The starting design is a nanobody set against the large ribosomal subunit protein mL53 from Chytriomycetaceae. All structures and binding effects here are computed, not measured at the bench.

Target sequence: MAPAFLAFVDKLAINFAPIAKSSRSARTFLFQITADGHKDLNPKLALAVNQNDSIRKPSIEVTYRDKKHLVIESGSLKVADIMRDIQKHAKKLQLEEDTKNSS

Starting nanobody: QVQLVESGGGLVQAGGSLRLSCAASGSLSRFDSMGWYRQAPGKERELVAAILLMVNLPYYADSVKGRFTISRDNAKNTVYLQMNSLKPEDTAVYYCAAIEYETDTLYWGQGTQVTVSS

The predicted pose of the binder on its target:
Amino acid sequence: MAPAFLAFVDKLAINFAPIAKSSRSARTFLFQITADGHKDLNPKLALAVNQNDSIRKPSIEVTYRDKKHLVIESGSLKVADIMRDIQKHAKKLQLEEDTKNSS
Amino acid sequence: QVQLVESGGGLVQAGGSLRLSCAASGSLSRFDSMGWYRQAPGKERELVAAILLMVNLPYYADSVKGRFTISRDNAKNTVYLQMNSLKPEDTAVYYCAAIEYETDTLYWGQGTQVTVSS
């Protein structure tokens, strides 16, 4: 299932080498965020998949709908760590949305 | 544990075509990514094409875009590289490579020679 934080993300760029050990979490992250339902969560998400064999430091770049920008160097991180880092700000945006709806 | 066997190399005139095959000793579902590297004499090995198997997403080096196509046949546990409009600078030993999903182990084939004469 695609992660719910996608609803709060405008742009997502995933930068990695196609066949490299250090890019495993970036490749797995790409698989998980393109899982079924991701278009229902955010049909306007701008997803960039940047593959280049010379990339030594894979990264994931997130631009949230409030324009906050996050860059994660993913080469030494597990997918769960990447998800947790992105979810921190998405949780704040979810709480703000929930507060608006209750008032 | 995992064996990758390349075939399909040979001598071809410029403008010709070849199809390389990489047969894996087990199911392709165990791999995260597979692809083809090449190494010309005196040069460093370079990635030519790859496929992210779980999302079926190909990659091509700029030097081969529009001429080479990577594909797979899951029933035969085989990845292919269709090479069209071959040029003398495509002459190299071509190696299949794969990263196993669970172990993150990189496997290499033995290589197959491609020679493109002018």

Numbering runs sequentially along each chain, with no antibody scheme. The nanobody gathers around the target's Pro18–Ile19 loop: Ser33 and Tyr37 hydrogen-bond to its backbone, while Leu47, Ala50, Tyr59 and Ile99 rest against it. In CDR2, Leu52 meets target Phe16 and Arg27, Met54 and Val55 cover target Phe31, and Leu57 reaches target Val49. Binder Asp32, Tyr101 and Asp104 face a basic helix carrying Lys21, Arg24 and Arg27.

Every edit is to the nanobody, and each trial is compared with the parent, the best design so far.

What does Gly35Asn do to affinity for the target?

Result: It reduces predicted affinity. This CDR1 glycine only grazes target Ile19. Asparagine makes fuller contact, but binder Ser33 loses its hydrogen bond to the target's Pro18 backbone and Ala50 loses touch with Ile19. The added side chain probably crowds the loop. Glycine stays.

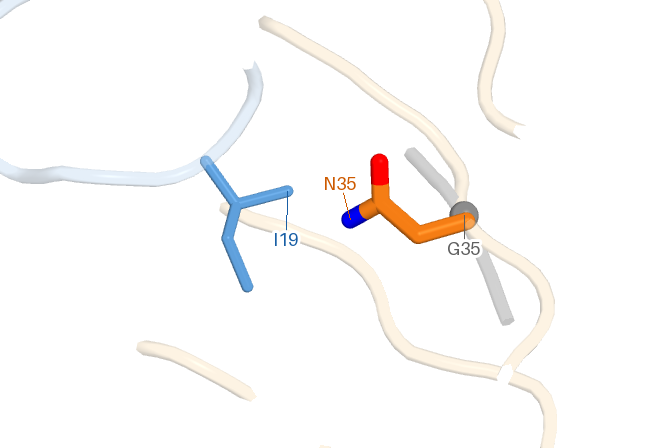
Gly35Asn beside target Ile19, with the old side chain gray, the new one orange and target residues blue, as in all the close-ups. These views use one predicted model apiece and draw its polar contacts as dashes; the discussion ignores those that don't recur across predictions.

Does Tyr101Ala damage binding?

Result: It doesn't; predicted binding is stable. This CDR3 residue hydrogen-bonds to target Arg24 through its backbone, which alanine does too. Binder Asp32 loses some close contact with target Arg27, but the tyrosine ring seems dispensable. The parent is unchanged.

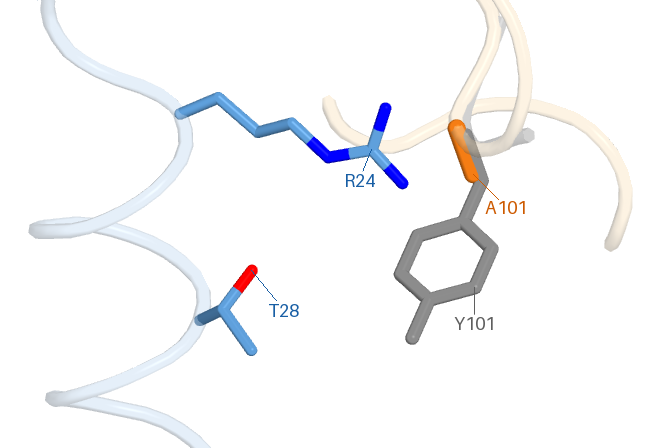
Tyr101Ala with target Arg24 and Thr28.

If we introduce Asp32Asn, does binding go down?

Result: No, it holds steady in the model. The CDR1 residue still lies against target Arg27, with a hydrogen bond replacing the salt bridge. A neutral polar partner apparently serves about as well. The edit is not kept.

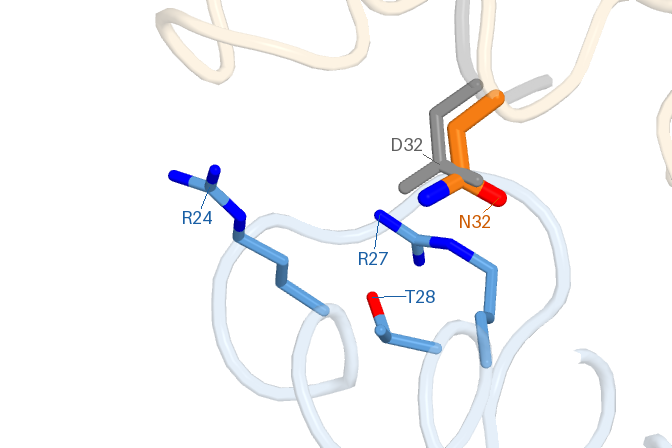
Asp32Asn with target Arg24, Arg27 and Thr28.

How does Leu52Phe/Tyr59Arg/Leu106His affect affinity?

Result: It sharply reduces predicted affinity, and the nanobody can no longer be placed reliably. In the parent, Leu52 lies against target Phe16 and Arg27, Tyr59 against Pro18 and Gln51, and Leu106 just brushes Ile19. Extra bulk or charge could disturb this largely nonpolar fit, but the edits cannot be separated. All are dropped.

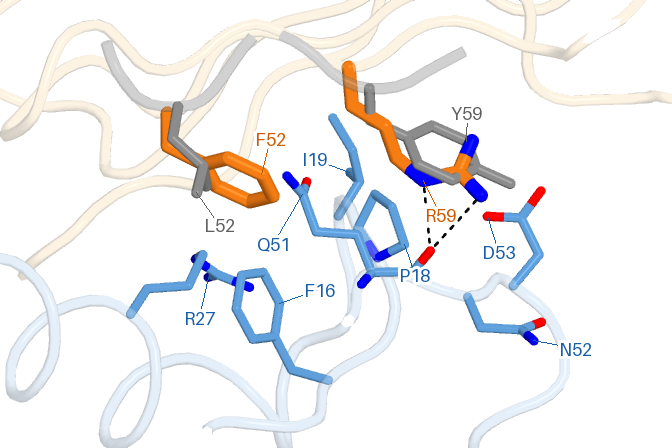
Leu52Phe and Tyr59Arg with target residues including Phe16, Pro18, Arg27 and Gln51.

Is Tyr101Arg harmful to binding?

Result: It isn't; predicted binding improves. The backbone hydrogen bond to target Arg24 persists, and binder Asp104 gains a salt bridge to target Arg27. The new arginine adds no contact of its own, so the benefit may be indirect, perhaps through the shape of CDR3. This becomes the parent.

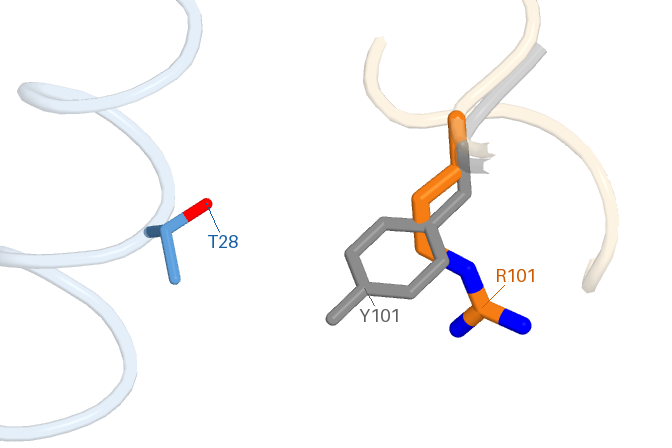
Tyr101Arg near target Thr28.

If we make Leu52Trp, does binding fall?

Result: Yes, predicted binding drops steeply, and no dependable placement emerges. The space leucine occupies by target Phe16 and Arg27 is probably too tight for tryptophan, which would also fit the earlier loss involving phenylalanine. Leucine stays.

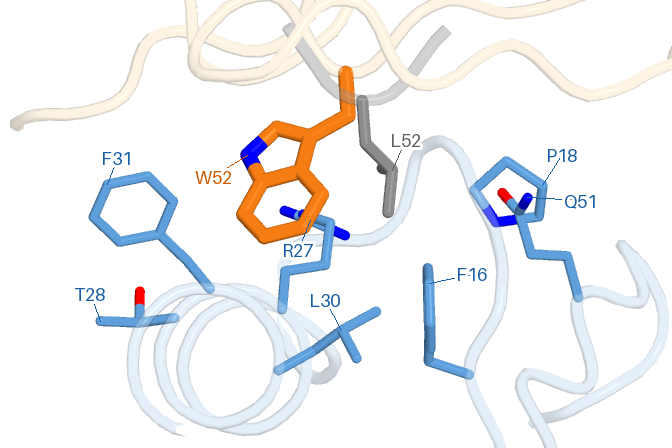
Leu52Trp among target residues including Phe16, Pro18, Arg27 and Phe31.

What does Asp104Asn do to affinity?

Result: It raises predicted affinity. This CDR3 residue gives up salt bridges to target Arg24 and Arg27, stays against Lys21 and Arg24, and gains a hydrogen bond to the Lys21 backbone. Binder Tyr37 recovers its hydrogen bond to the target's Ile19 backbone and Ala50 its contact with Pro18, although Ile99 leaves Lys21.

An amide can donate a hydrogen bond, which a carboxylate cannot, and this may seat the nanobody better despite the lost charge pairing. The edit is carried forward.

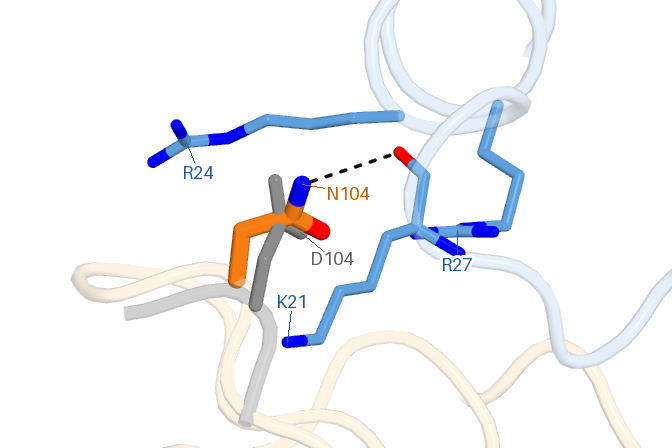
Asp104Asn with target Lys21, Arg24 and Arg27.

Does Leu57Met/Glu100Leu/Thr103Ser hurt binding?

Result: It doesn't; computed binding is about the same. Met57 keeps the contact with target Val49 and extends to Leu30, while binder Leu52 picks up target Pro18. In CDR3, position 100 has no lasting contact with either side chain, and position 103 only skims target Arg24. The extra contacts bring no net gain, so the parent stands.

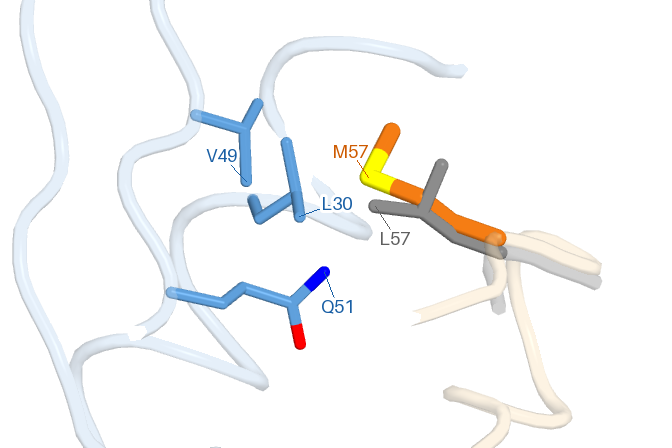
Leu57Met with target Leu30, Val49 and Gln51.

If we introduce Thr103Ser alone, does binding go down?

Result: No, it is predicted to hold steady. Both side chains only skim target Arg24, so threonine's methyl group probably has little to do. Threonine stays.

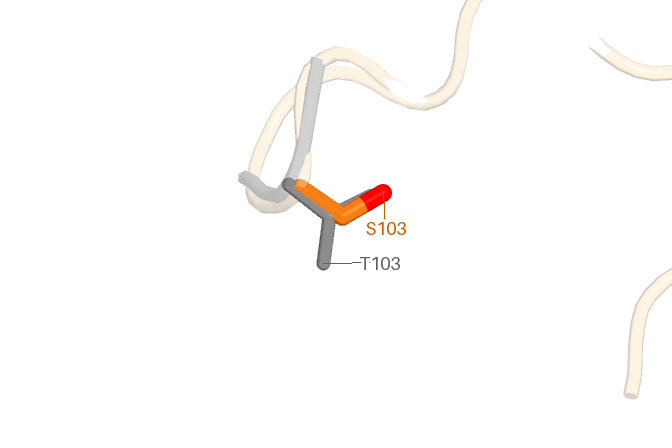
Thr103Ser, with no target residue close enough to be drawn.

What happens to affinity with Gly35Arg/Val55Asn/Pro58Arg?

Result: Predicted affinity falls greatly, with no trustworthy arrangement of the complex. Arginine at 35 puts a long chain beside target Ile19, where even asparagine fares poorly. Asn55 makes a nonpolar partner of target Phe31 polar, and Arg58 replaces a proline that hardly reaches target Gln51 but may shape CDR2. Any could contribute, and none is kept.

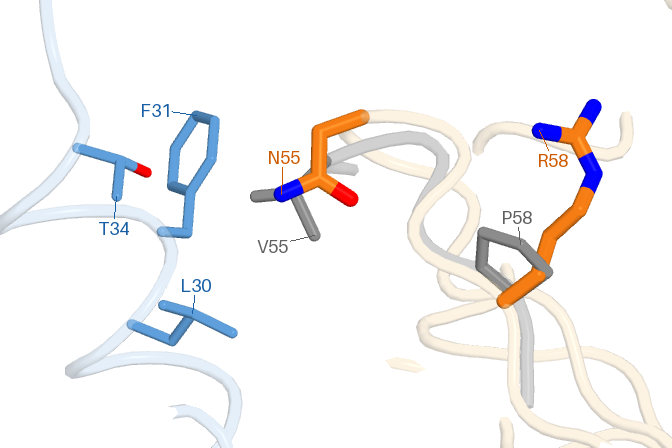
Val55Asn and Pro58Arg, laid onto the parent's pose, with target Leu30, Phe31 and Thr34.

Does Leu57Gly/Ile99Leu/Asn104Gly damage binding?

Result: It does; predicted binding suffers badly. Gly57 loses target Val49, and Gly104 loses the bond to the Lys21 backbone, keeping only faint contact with the helix. Leu99 adds target Lys21 and Arg24 to its neighbors Ile19 and Ala20, but binder Tyr37 and Ala50 lose contacts with the Pro18–Ile19 loop. Removing side chains is a plausible cause, though no edit is isolated. The parent stands.

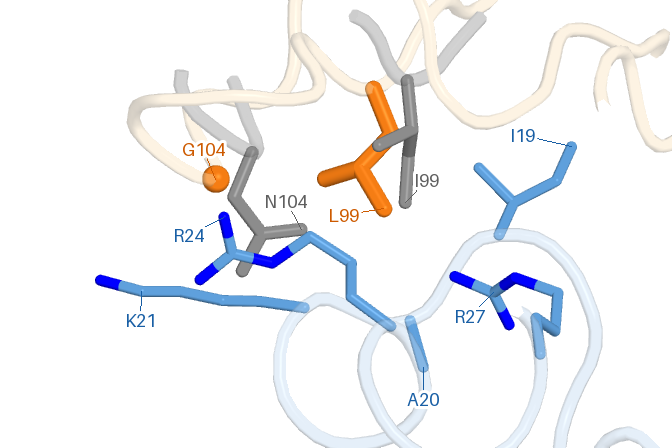
Ile99Leu and Asn104Gly with target Ile19, Ala20, Lys21, Arg24 and Arg27.

If we bring in Ala50Phe/Asn104Glu/Leu106Asp, does binding weaken?

Result: Yes, it drops a long way in the prediction. Glu104 forms salt bridges to target Arg24 and Arg27 but loses the Lys21 backbone bond. Phe50 touches target Ile19 but no longer Pro18, and Asp106 loses leucine's light contacts. Despite some new contacts elsewhere, binder Ser33 and Tyr37 both lose their hydrogen bonds to the target loop. The ring may be displacing that loop, though the blame cannot be assigned. The set is discarded.

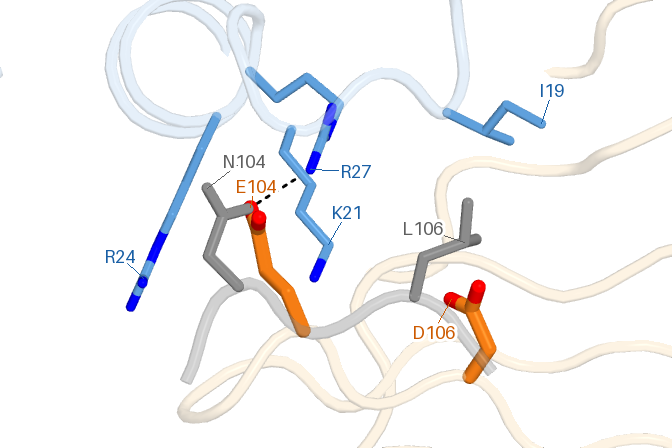
Asn104Glu and Leu106Asp with target Ile19, Lys21, Arg24 and Arg27.

What does Ser33Tyr do to affinity?

Result: It lowers predicted affinity. Tyrosine reaches target Phe16, Pro18, Ile19 and Arg27 and hydrogen-bonds to Gln51. Yet serine's bond to the Pro18 backbone disappears, as do binder Tyr37's bond to Ile19 and Ala50's contact with Pro18. A close fit to the loop seems to matter more than wider contact. Serine stays.

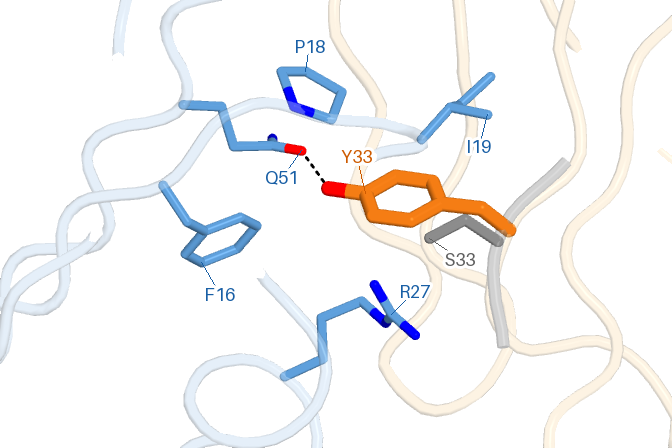
Ser33Tyr with target Phe16, Pro18, Ile19, Arg27 and Gln51.

Does Leu53Ile/Met54Arg/Leu57Met impair binding?

Result: It doesn't; predicted binding improves. Arg54 keeps the contact with target Phe31 and also lies against Thr28, hydrogen-bonding to it. Met57 spans target Leu30 and Val49, binder Val55 gains Leu30, and Leu52 gains Pro18. Position 53 has no lasting target contact before or after.

Arginine's long stem and polar tip suit a ring beside a hydroxyl, and Met57 brings no net gain in its earlier combination. That hints at Arg54 without isolating it. All three edits enter the parent.

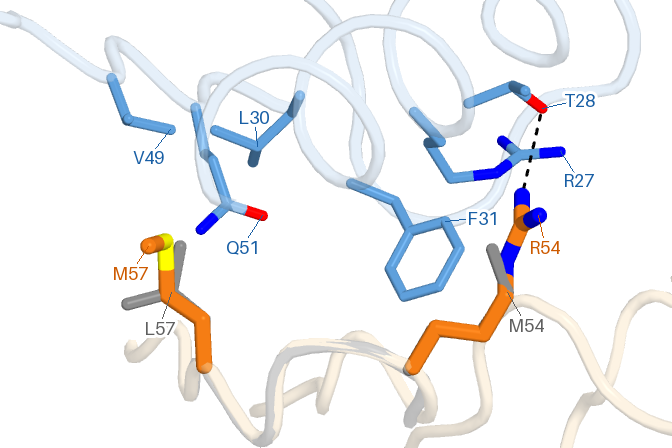
Met54Arg and Leu57Met with target residues including Thr28, Leu30, Phe31 and Val49.

If we introduce Asn104Gln, does binding go down?

Result: No, modelled binding holds steady. The longer amide stays against target Lys21 and Arg24 and trades the Lys21 backbone bond for one to Arg27. Binder Tyr37 loses its hold on target Ile19. So neither of those lost bonds looks indispensable, and a neutral amide may be what suits position 104. Asparagine stays.

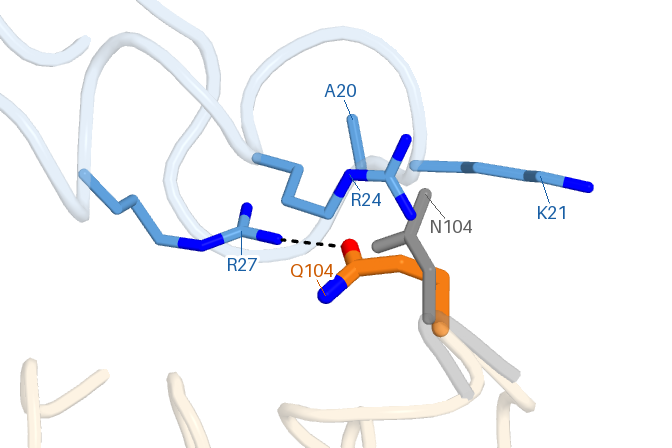
Asn104Gln with target Ala20, Lys21, Arg24 and Arg27.

How does Thr105Gly affect affinity?

Result: It leaves predicted affinity about where it is. This CDR3 position only grazes target Lys21 either way. Binder Tyr37 gains a hydrogen bond to target Asp53, with no evident benefit. The edit is not kept.

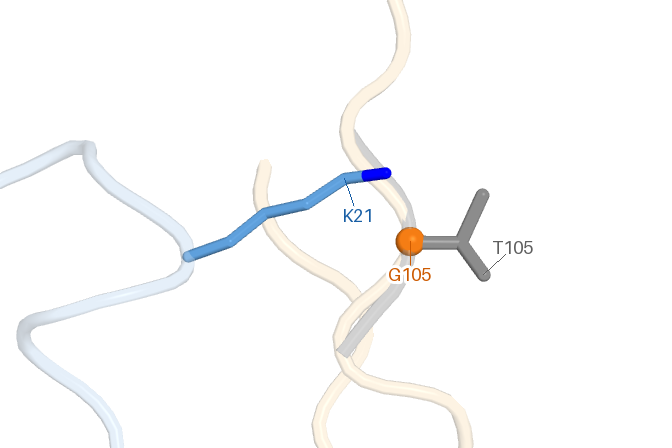
Thr105Gly near target Lys21.

Does Ser33Asn/Arg54Glu/Asn104Ser damage binding?

Result: It does; predicted binding suffers heavily. Asn33 preserves the bond to the target's Pro18 backbone, but Glu54 loses Thr28 and keeps only Phe31. Ser104 swaps the Lys21 backbone bond for one to Arg24. Binder Tyr37, Ala50 and Leu52 also lose contacts with the target loop. Several losses may add up, with no single edit shown to be responsible. The parent stands.

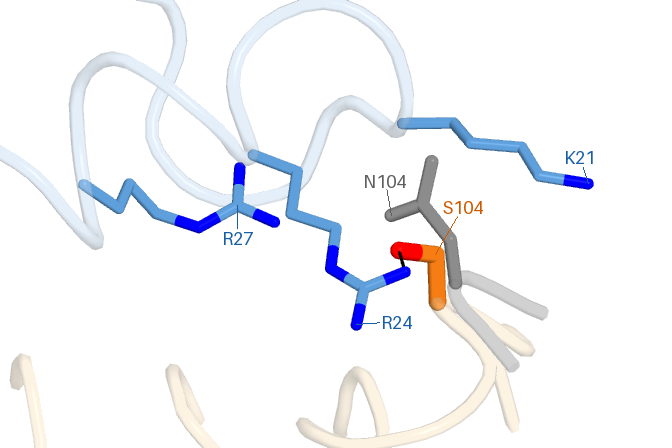
Asn104Ser with target Lys21, Arg24 and Arg27.

If we make Thr105Asp, does binding fall?

Result: No, it is expected to hold steady. Aspartate only grazes target Lys21, as threonine does, and forms no salt bridge. A nearby opposite charge is evidently not enough here. Threonine stays.

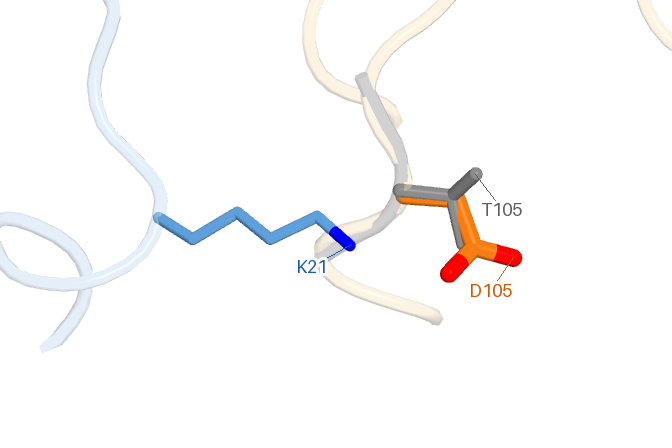
Thr105Asp near target Lys21.

The best design overall carries Leu53Ile/Met54Arg/Leu57Met/Tyr101Arg/Asp104Asn. It is predicted to bind far better than the starting nanobody, with a confidently modelled interface.

Final nanobody: QVQLVESGGGLVQAGGSLRLSCAASGSLSRFDSMGWYRQAPGKERELVAAILIRVNMPYYADSVKGRFTISRDNAKNTVYLQMNSLKPEDTAVYYCAAIERETNTLYWGQGTQVTVSS

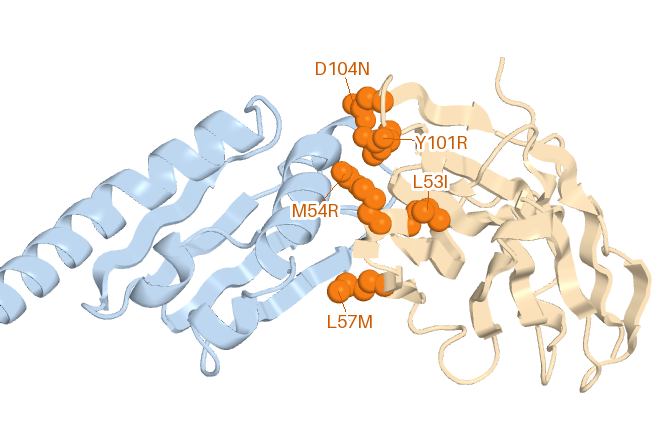
The whole final complex, with the target pale blue, the binder pale orange and side chains that differ from the start as orange spheres.

What, then, does this target want from a binder? The predictions favor a close fit around its Pro18–Ile19 loop, with small residues at binder positions 33, 35 and 50, leucine at 52, and Tyr37, Leu47, Tyr59 and Ile99 alongside. Over target Thr28, Leu30, Phe31 and Val49, they favor nonpolar side chains at 55 and 57 combined with arginine at 54.

At the target's basic helix, they favor a neutral amide at 104 and arginine at 101, while 32 accepts aspartate or asparagine. Positions 103 and 105 tolerate the changes tried. The things to avoid are bulk at 33, 35 and 52, probably also at 50, and the assumption that a basic surface always calls for an acidic partner.